Target: nucleoside 2-deoxyribosyltransferase

Target sequence: MKPTVYLAGPITGTSYDECADWRDQVKMWLAPSIVAYSPLRSKQYLRNETNVKDAYDEFVLSTQRGIYTRDLYDCRTKDLIFVNFLGAQKVSIGTVMEIAWAAAFNKLIVLVMEKEGNIHEHSMLREACPLRAETLEDGLFITKALLLP

Starting minibinder: NLIKEFIEYLKENSPELKDLEYDPKLSDFALMYELGRKIRKVGKKDEEAYERLRKKYKEYVELLNQ

Modelled complex:
């Protein structure tokens, strides 16, 4: 069984490209040995959004309930939660909730965030996420070191 | 250099990408990240081109991870 990773990070208020590009890159660089799961999977209907909204009631996976349900399921069932806060301009409550879920479920968490100055810096996140990196590349190194022989 | 080779492929296979340059100060990961972003922008107007360029992108990522 290949190890699995959930790709957490801000989506609402960003463009689709901003939140998808790094997830696509990380997914491809972890493949084939590690299987990454994006919260944007099966949501190609968002691909042209320049400002992703909280919900899209016309799509079952993008209703508020649909988003909550699958994001929680992913945090419960994947081996590692890979969190990218780089460049965040606003606090992502959804991502912070996913960190809290991952910590409560005893998951591995890799946090990618600037060394200082990120709007998410908080003592609770420091306690929940002791495995930190300052670049996606270093976050990938830590992830591979945790999950592969 | 695999990434130089990939950049030349992109320049020859997409008019929107003809002015790409190899930046030797960036890591392989950083260079490929920027190329992936540019491929996505091309793909917004041309799905056939996206599928072709993304398949090639995946091939080069696999080579770089050997």
């Amino acid at each position: 069984m290949k190890p699995t990773v959930y790709l957490a990070g801000p989506i609402t208020g960003t463009s689709y490209d901003e939140c998808a590009d790094w997830r696509d890159q990380v997914k491809m660089w972890l493949a084939p040995s590690i299987v990454a799961y994006s919260p944007l999977r099966s949501k190609q209907y968002l691909r042209n959004e320049t400002n992703v909204k909280d919900a899209y009631d016309e799509f079952v996976l993008s209703t508020q309930r649909g988003i909550y349900t699958r994001d929680l399921y992913d945090c419960r069932t994947k081996d590692l939660i890979f969190v990218n806060f780089l460049g965040a301009q606003k606090v992502s409550i959804g991502t912070v909730m996913e960190i809290a879920w991952a910590a409560a479920f005893n998951k591995l968490i890799v946090l990618v965030m600037e060394k200082e100055g990120n709007i998410h810096e908080h003592s609770m996140l420091r306690e929940a996420c002791p495995l930190r990196a300052e670049t996606l590349e270093d976050g990938l190194f830590i992830t591979k070191a945790l999950l592969l022989p | 250099n695999l990434i130089k080779e990939f950049i030349e492929y992109l320049k020859e296979n997409s008019p929107e990408l003809k002015d790409l340059e190899y930046d030797p100060k960036l890591s392989d990961f950083a260079l490929m990240y920027e190329l992936g972003r540019k491929i996505r922008k091309v793909g917004k107007k041309d799905e056939e081109a996206y599928e072709r360029l993304r398949k090639k992108y995946k091939e080069y990522v696999e080579l770089l991870n050997q």

All structures and binding effects here were predicted from modelled interfaces, not measured.

## Round 1

Put simply, Leu31 to Met with Asn65 to Gln was predicted to make the binder stick more tightly. In binder helix 3, Asn65 had rested against target Trp29. Gln65 kept that contact and added hydrogen bonds to the Trp29 backbone and target Lys144, plausibly because its amide reached farther. Position 31, in helix 2, made no consistent contact either way, although its contribution was not tested separately. The variant became the parent sequence.

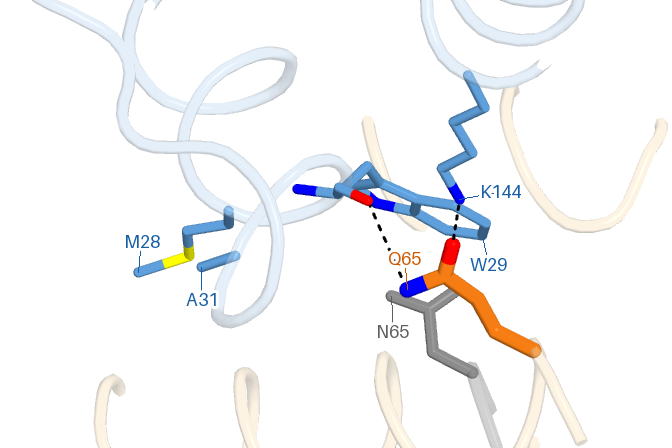
Asn65 to Gln near target Trp29 and Lys144, with the old side chain gray, the new one orange and target residues blue. These views use one predicted model apiece and draw its polar contacts as dashes; the text counts only contacts that most of the models share.

## Round 2

The computed outcome of Phe29 to His with Val61 to Met was a greatly destabilized complex. Binder Phe29, in helix 2, had nestled among target Gln25, Trp29, Leu136, Glu137 and Leu140, while Val61 in helix 3 had touched target Trp29. The variant could not be placed reliably. A smaller, more polar ring may have suited that largely hydrophobic patch poorly, but either substitution could have been responsible, and neither was kept.

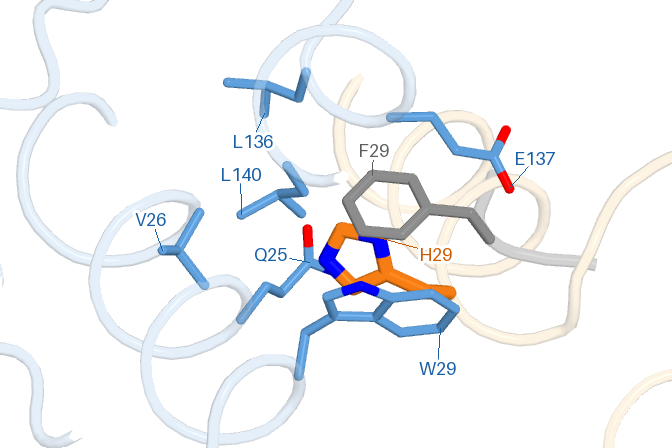
Phe29 to His among target Gln25, Trp29, Leu136, Glu137 and Leu140.

## Round 3

For the variant with Phe29 to Met and Leu64 to Gln, predicted binding deteriorated sharply. Both original side chains had lain against target Trp29, with Leu64 reaching it from helix 3. No dependable binding arrangement emerged, so the new contacts were unknown. Removing an aromatic ring while making a leucine site polar probably took away too much hydrophobic packing. The parent sequence stood.

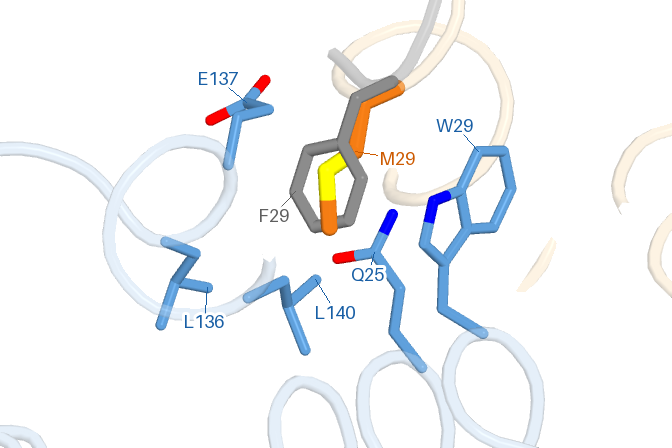
Phe29 to Met beside target Trp29, Leu136 and Leu140.

## Round 4

With Arg40 to Tyr and Glu62 to Gln, expected affinity increased greatly. In helix 2, Arg40 had touched target Asp17 and formed a salt bridge with target Asp21. Tyr40 lay against both aspartates and hydrogen-bonded to Asp17, suggesting that a broad ring with a polar tip fitted this surface well. Position 62 in helix 3, previously without a consistent contact, now grazed target Pro32.

Elsewhere, binder Tyr33, Lys44 and Tyr57 gained contacts with target Leu136, Asp17 and Trp29, respectively, while binder Phe29 left target Gln25 and binder Tyr33 left target Asp21. Both substitutions entered the parent sequence.

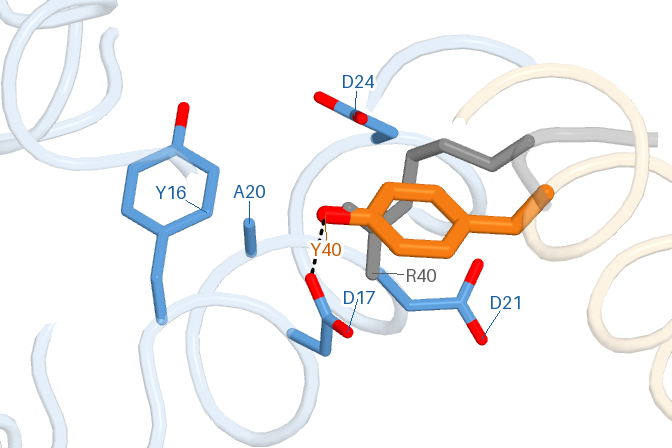
Arg40 to Tyr beside target Asp17, Ala20, Asp21 and Asp24.

## Round 5

In short, Tyr40 to Arg with Glu47 to Pro loosened the binder's predicted hold. Arginine formed salt bridges with target Asp21 and Asp24 but gave up the hydrogen bond to target Asp17, and several neighboring shifts from round 4 were reversed. Position 47 had no lasting target contact as either residue, though proline could have affected helix 3, so the cause remained open. Both substitutions were dropped.

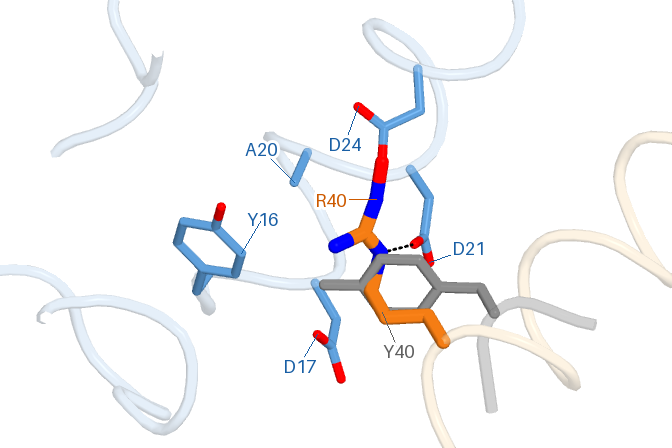
Tyr40 to Arg near target Asp17, Asp21 and Asp24.

## Round 6

The modelled outcome of Arg37 to Lys was a more stable complex. Both side chains, on helix 2, only brushed target Asp21 and Gln25. Lysine preserved a positive charge near the aspartate with a smaller end group, but the contacts did not explain the gain. Lys37 was carried into the parent sequence.

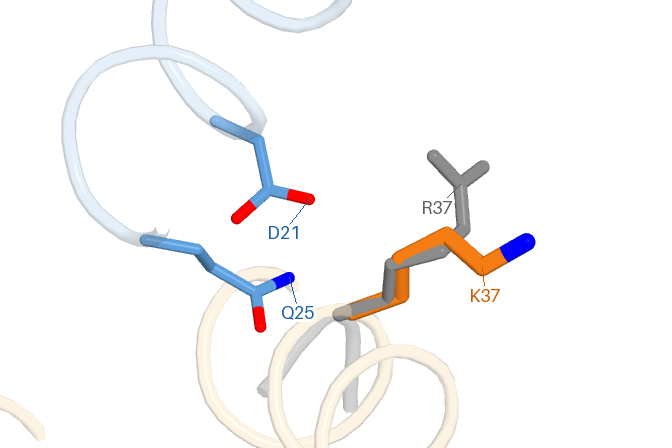
Arg37 to Lys near target Asp21 and Gln25.

## Round 7

For the Tyr40 to Arg variant, computed binding deteriorated greatly. Arginine again gained salt bridges to target Asp21 and Asp24 and lost the hydrogen bond to target Asp17, along with the ring's packing against Asp21. Binder Tyr33 and Lys44 also stopped packing against target Leu136 and Asp17, respectively.

This lone substitution isolated the value of Tyr40, which was retained. Even on an acidic patch, its shape and its effect on neighboring contacts apparently mattered more than an opposite charge.

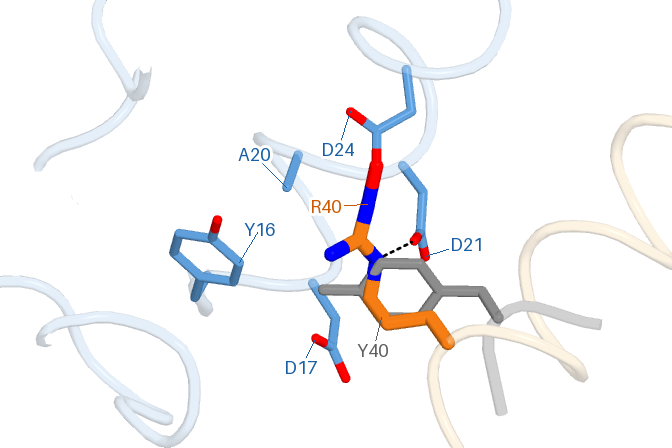
Tyr40 to Arg opposite target Asp17, Ala20, Asp21 and Asp24.

## Round 8

After Lys37 to Ile, predicted affinity fell steeply. Isoleucine skimmed target Asp21 and Gln25 just as lysine had, and binder Tyr40 lost touch with target Ala20. That small change hardly accounted for the drop. Losing the positive charge shared by lysine and arginine may have mattered, as may placing a beta-branched residue in a helix. The parent sequence kept Lys37.

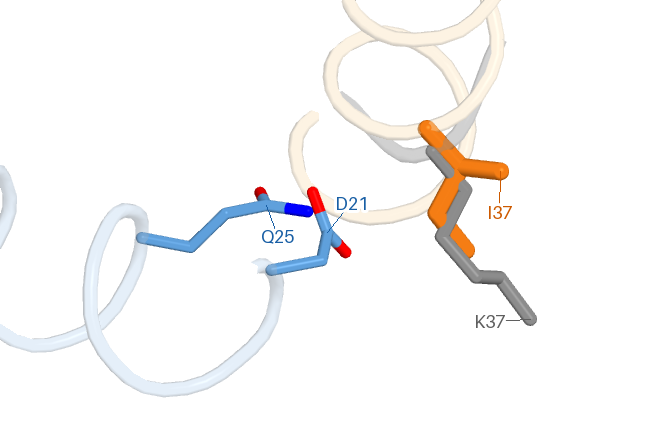
Lys37 to Ile beside target Asp21 and Gln25.

## Round 9

Put simply, Lys58 to Met was predicted to leave the binder sticking about as before. Either side chain leaned on target Met28 from helix 3. The contact probably needed only a nonpolar stretch, which the carbon chain of lysine already supplied. The substitution was not adopted.

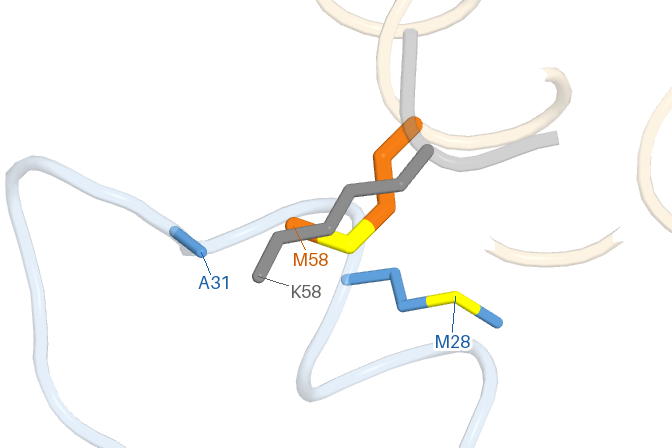
Lys58 to Met near target Met28 and Ala31.

## Round 10

The predicted outcome of Gly36 to Gln with Tyr57 to Met was a less stable complex. Gly36 in helix 2 had scarcely reached the target, whereas glutamine hydrogen-bonded to target Gln25 and the backbone of target Asp21. In helix 3, Met57 kept the contact with target Met28 but lacked tyrosine's hydrogen bonds to target Gln25 and Trp29.

Binder Tyr33 also shifted, and binder Tyr40 lost its hydrogen bond to target Asp17. Added bulk at position 36 may have disturbed these neighbors, although the substitutions' effects could not be separated. Neither was kept.

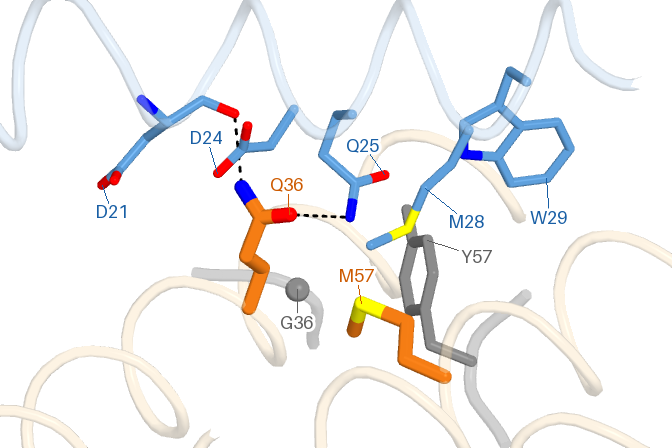
Gly36 to Gln and Tyr57 to Met near target Asp21, Gln25, Met28 and Trp29.

## Round 11

For the Phe29 to Glu variant, modelled binding became far weaker. Phenylalanine had sat among target Trp29, Leu136, Glu137 and Leu140, and with glutamate no trustworthy placement was found. Burying a carboxylate among hydrophobic side chains, next to another negative charge, would likely be costly. Phe29 stayed in the parent sequence.

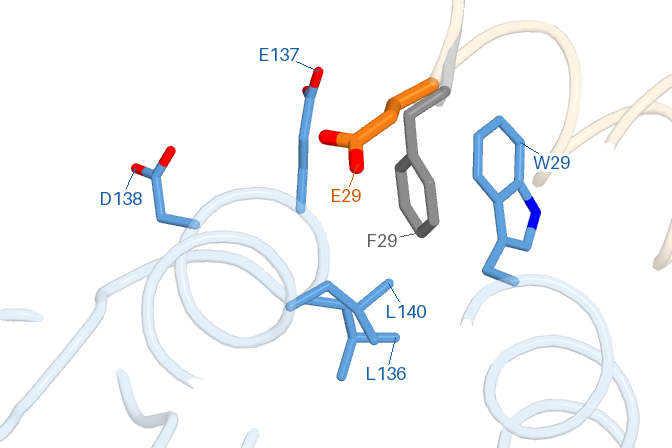
Phe29 to Glu, with the variant overlaid on the earlier design's pose, near target Trp29, Leu136, Glu137 and Leu140.

## Round 12

With Phe29 to Met alone, expected affinity decreased greatly. Methionine reached the same target residues, Trp29, Leu136, Glu137 and Leu140, but binder Tyr40 lost target Ala20 and binder Gln65 lost its hydrogen bond to the target Trp29 backbone. Hydrophobicity alone seemed insufficient, and a flat, rigid ring probably filled the site better than a flexible chain. The substitution was discarded.

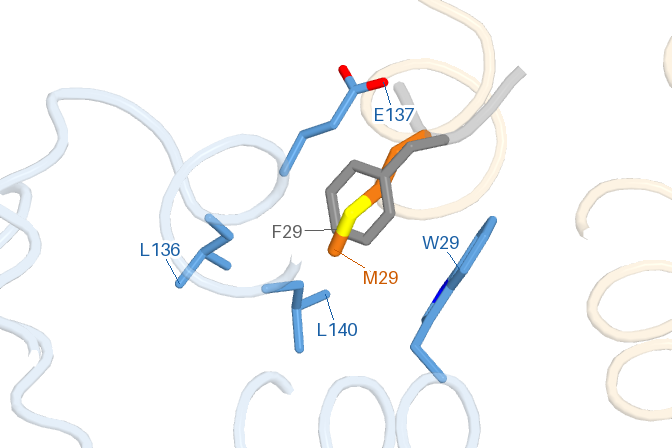
Phe29 to Met among target Trp29, Leu136, Glu137 and Leu140.

## Round 13

In plain terms, Gly36 to Gln with Tyr40 to Arg was predicted to make the binder stick less tightly. Gln36 hydrogen-bonded to the target Asp21 backbone, while Arg40 traded tyrosine's contacts with target Asp17 and Ala20 for salt bridges to target Asp21 and Asp24. The loss was milder than with Arg40 alone in round 7, so glutamine may have partly compensated in this setting. The parent sequence was unchanged.

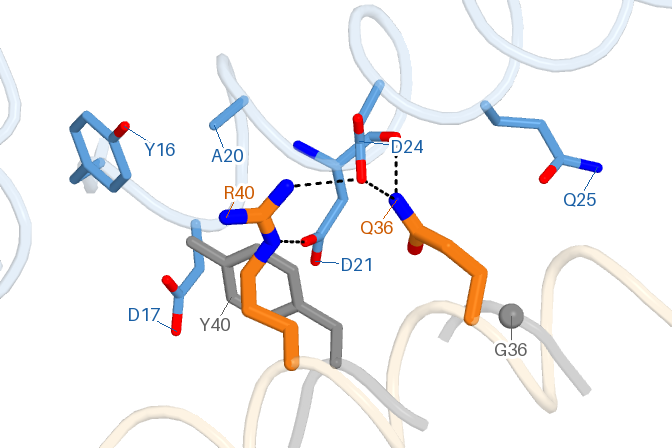
Tyr40 to Arg and Gly36 to Gln beside target Asp17, Asp21, Asp24 and Gln25.

## Round 14

The computed outcome of Met32 to Tyr with Arg54 to Phe was a much less stable complex. Position 32 in helix 2 still met target Trp29, and position 54 in helix 3 still met target Met28. Binder Leu64 gained contact with target Trp29, but binder Tyr40 lost its hydrogen bond to target Asp17. Rigid rings may have fitted less well than the flexible originals, though the contacts did not fully explain so large a loss. Both were dropped.

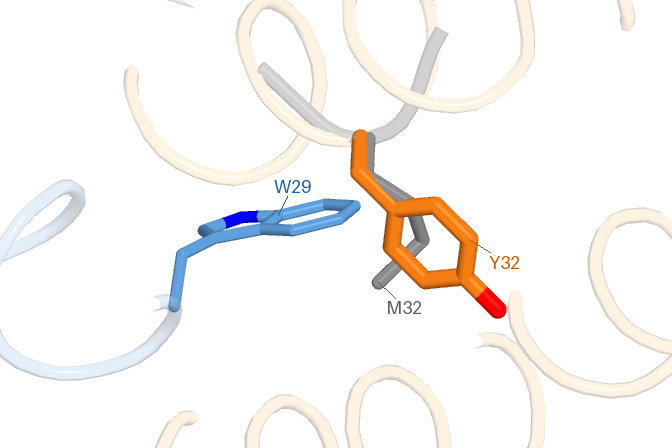
Met32 to Tyr beside target Trp29.

## Round 15

For the variant with Glu47 to Pro and Tyr57 to Met, predicted binding persisted essentially unchanged. Position 47 again made no consistent contact. Met57 held on to target Met28 without the hydrogen bonds to target Gln25 and Trp29, while binder Val61 gained packing against Met28, perhaps in compensation. Those hydrogen bonds thus appeared dispensable, pointing tentatively to Gln36 as the problem in round 10. The parent sequence was retained.

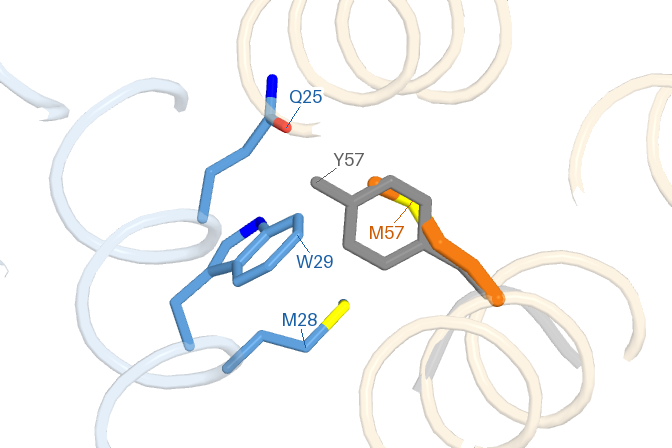
Tyr57 to Met near target Gln25, Met28 and Trp29.

## Round 16

Following Lys58 to Arg and Gln65 to Thr, modelled affinity decreased. Arg58 rested on target Met28 as lysine had. Thr65 still touched target Trp29 but lost the hydrogen bonds to its backbone and to target Lys144. Threonine, like the original asparagine, was probably too short to make them, although an effect of Arg58 could not be excluded. Neither was carried forward.

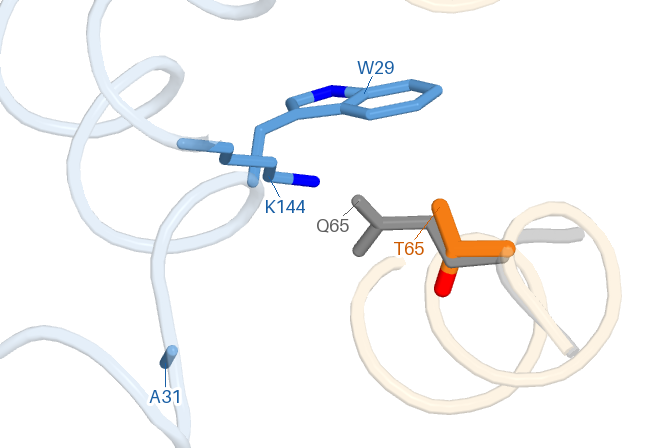
Gln65 to Thr near target Trp29, Ala31 and Lys144.

## Round 17

Put simply, Phe29 to Thr with Arg54 to Ser greatly weakened the binder's predicted grip. Thr29 retained target Trp29 and Glu137 but no longer reached target Leu136 or Leu140, and Ser54 only grazed target Met28. Binder Gln65 also lost its hydrogen bond to target Lys144. Both smaller side chains likely left hydrophobic surface uncovered, and the pair was rejected.

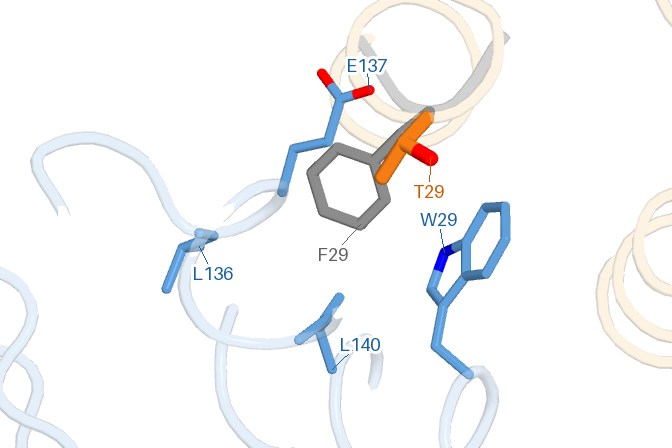
Phe29 to Thr among target Trp29, Leu136, Glu137 and Leu140.

## Best design and design advice

The best design was the parent sequence established in round 6, predicted to bind far better than the start. It carried Leu31 to Met, Arg37 to Lys, Arg40 to Tyr, Glu62 to Gln and Asn65 to Gln.

Final sequence: NLIKEFIEYLKENSPELKDLEYDPKLSDFAMMYELGKKIYKVGKKDEEAYERLRKKYKEYVQLLQQ

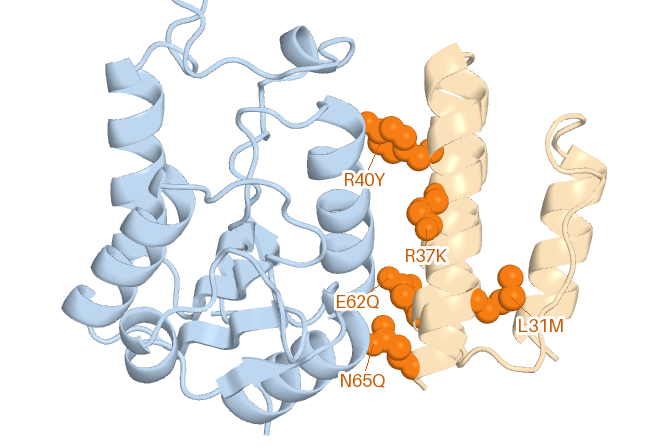
The whole final complex, with the target pale blue, the binder pale orange and side chains that differ from the start shown as orange spheres.

The predictions favored a binder with aromatic anchors on helix 2: Phe29 against target Trp29, Leu136 and Leu140, and Tyr40 across target Asp17, Ala20 and Asp21, hydrogen-bonded to Asp17. At binder position 37 they preferred lysine to arginine and strongly to isoleucine, despite little direct contact.

On helix 3, the favored designs had Gln65, a polar side chain long enough to reach target Lys144 and the target Trp29 backbone. They also kept binder Met32 against target Trp29 and binder Arg54 against target Met28, though the evidence for these three positions came from paired substitutions. Binder positions 57 and 58 appeared more tolerant, accepting methionine that maintained contact with target Met28.

The predictions argued against smaller, polar, charged or flexible replacements for binder Phe29, and against trading Tyr40 for arginine's salt bridges. Less certainly, they disfavored adding rings at positions 32 and 54 together, or filling position 36 at the expense of neighboring contacts.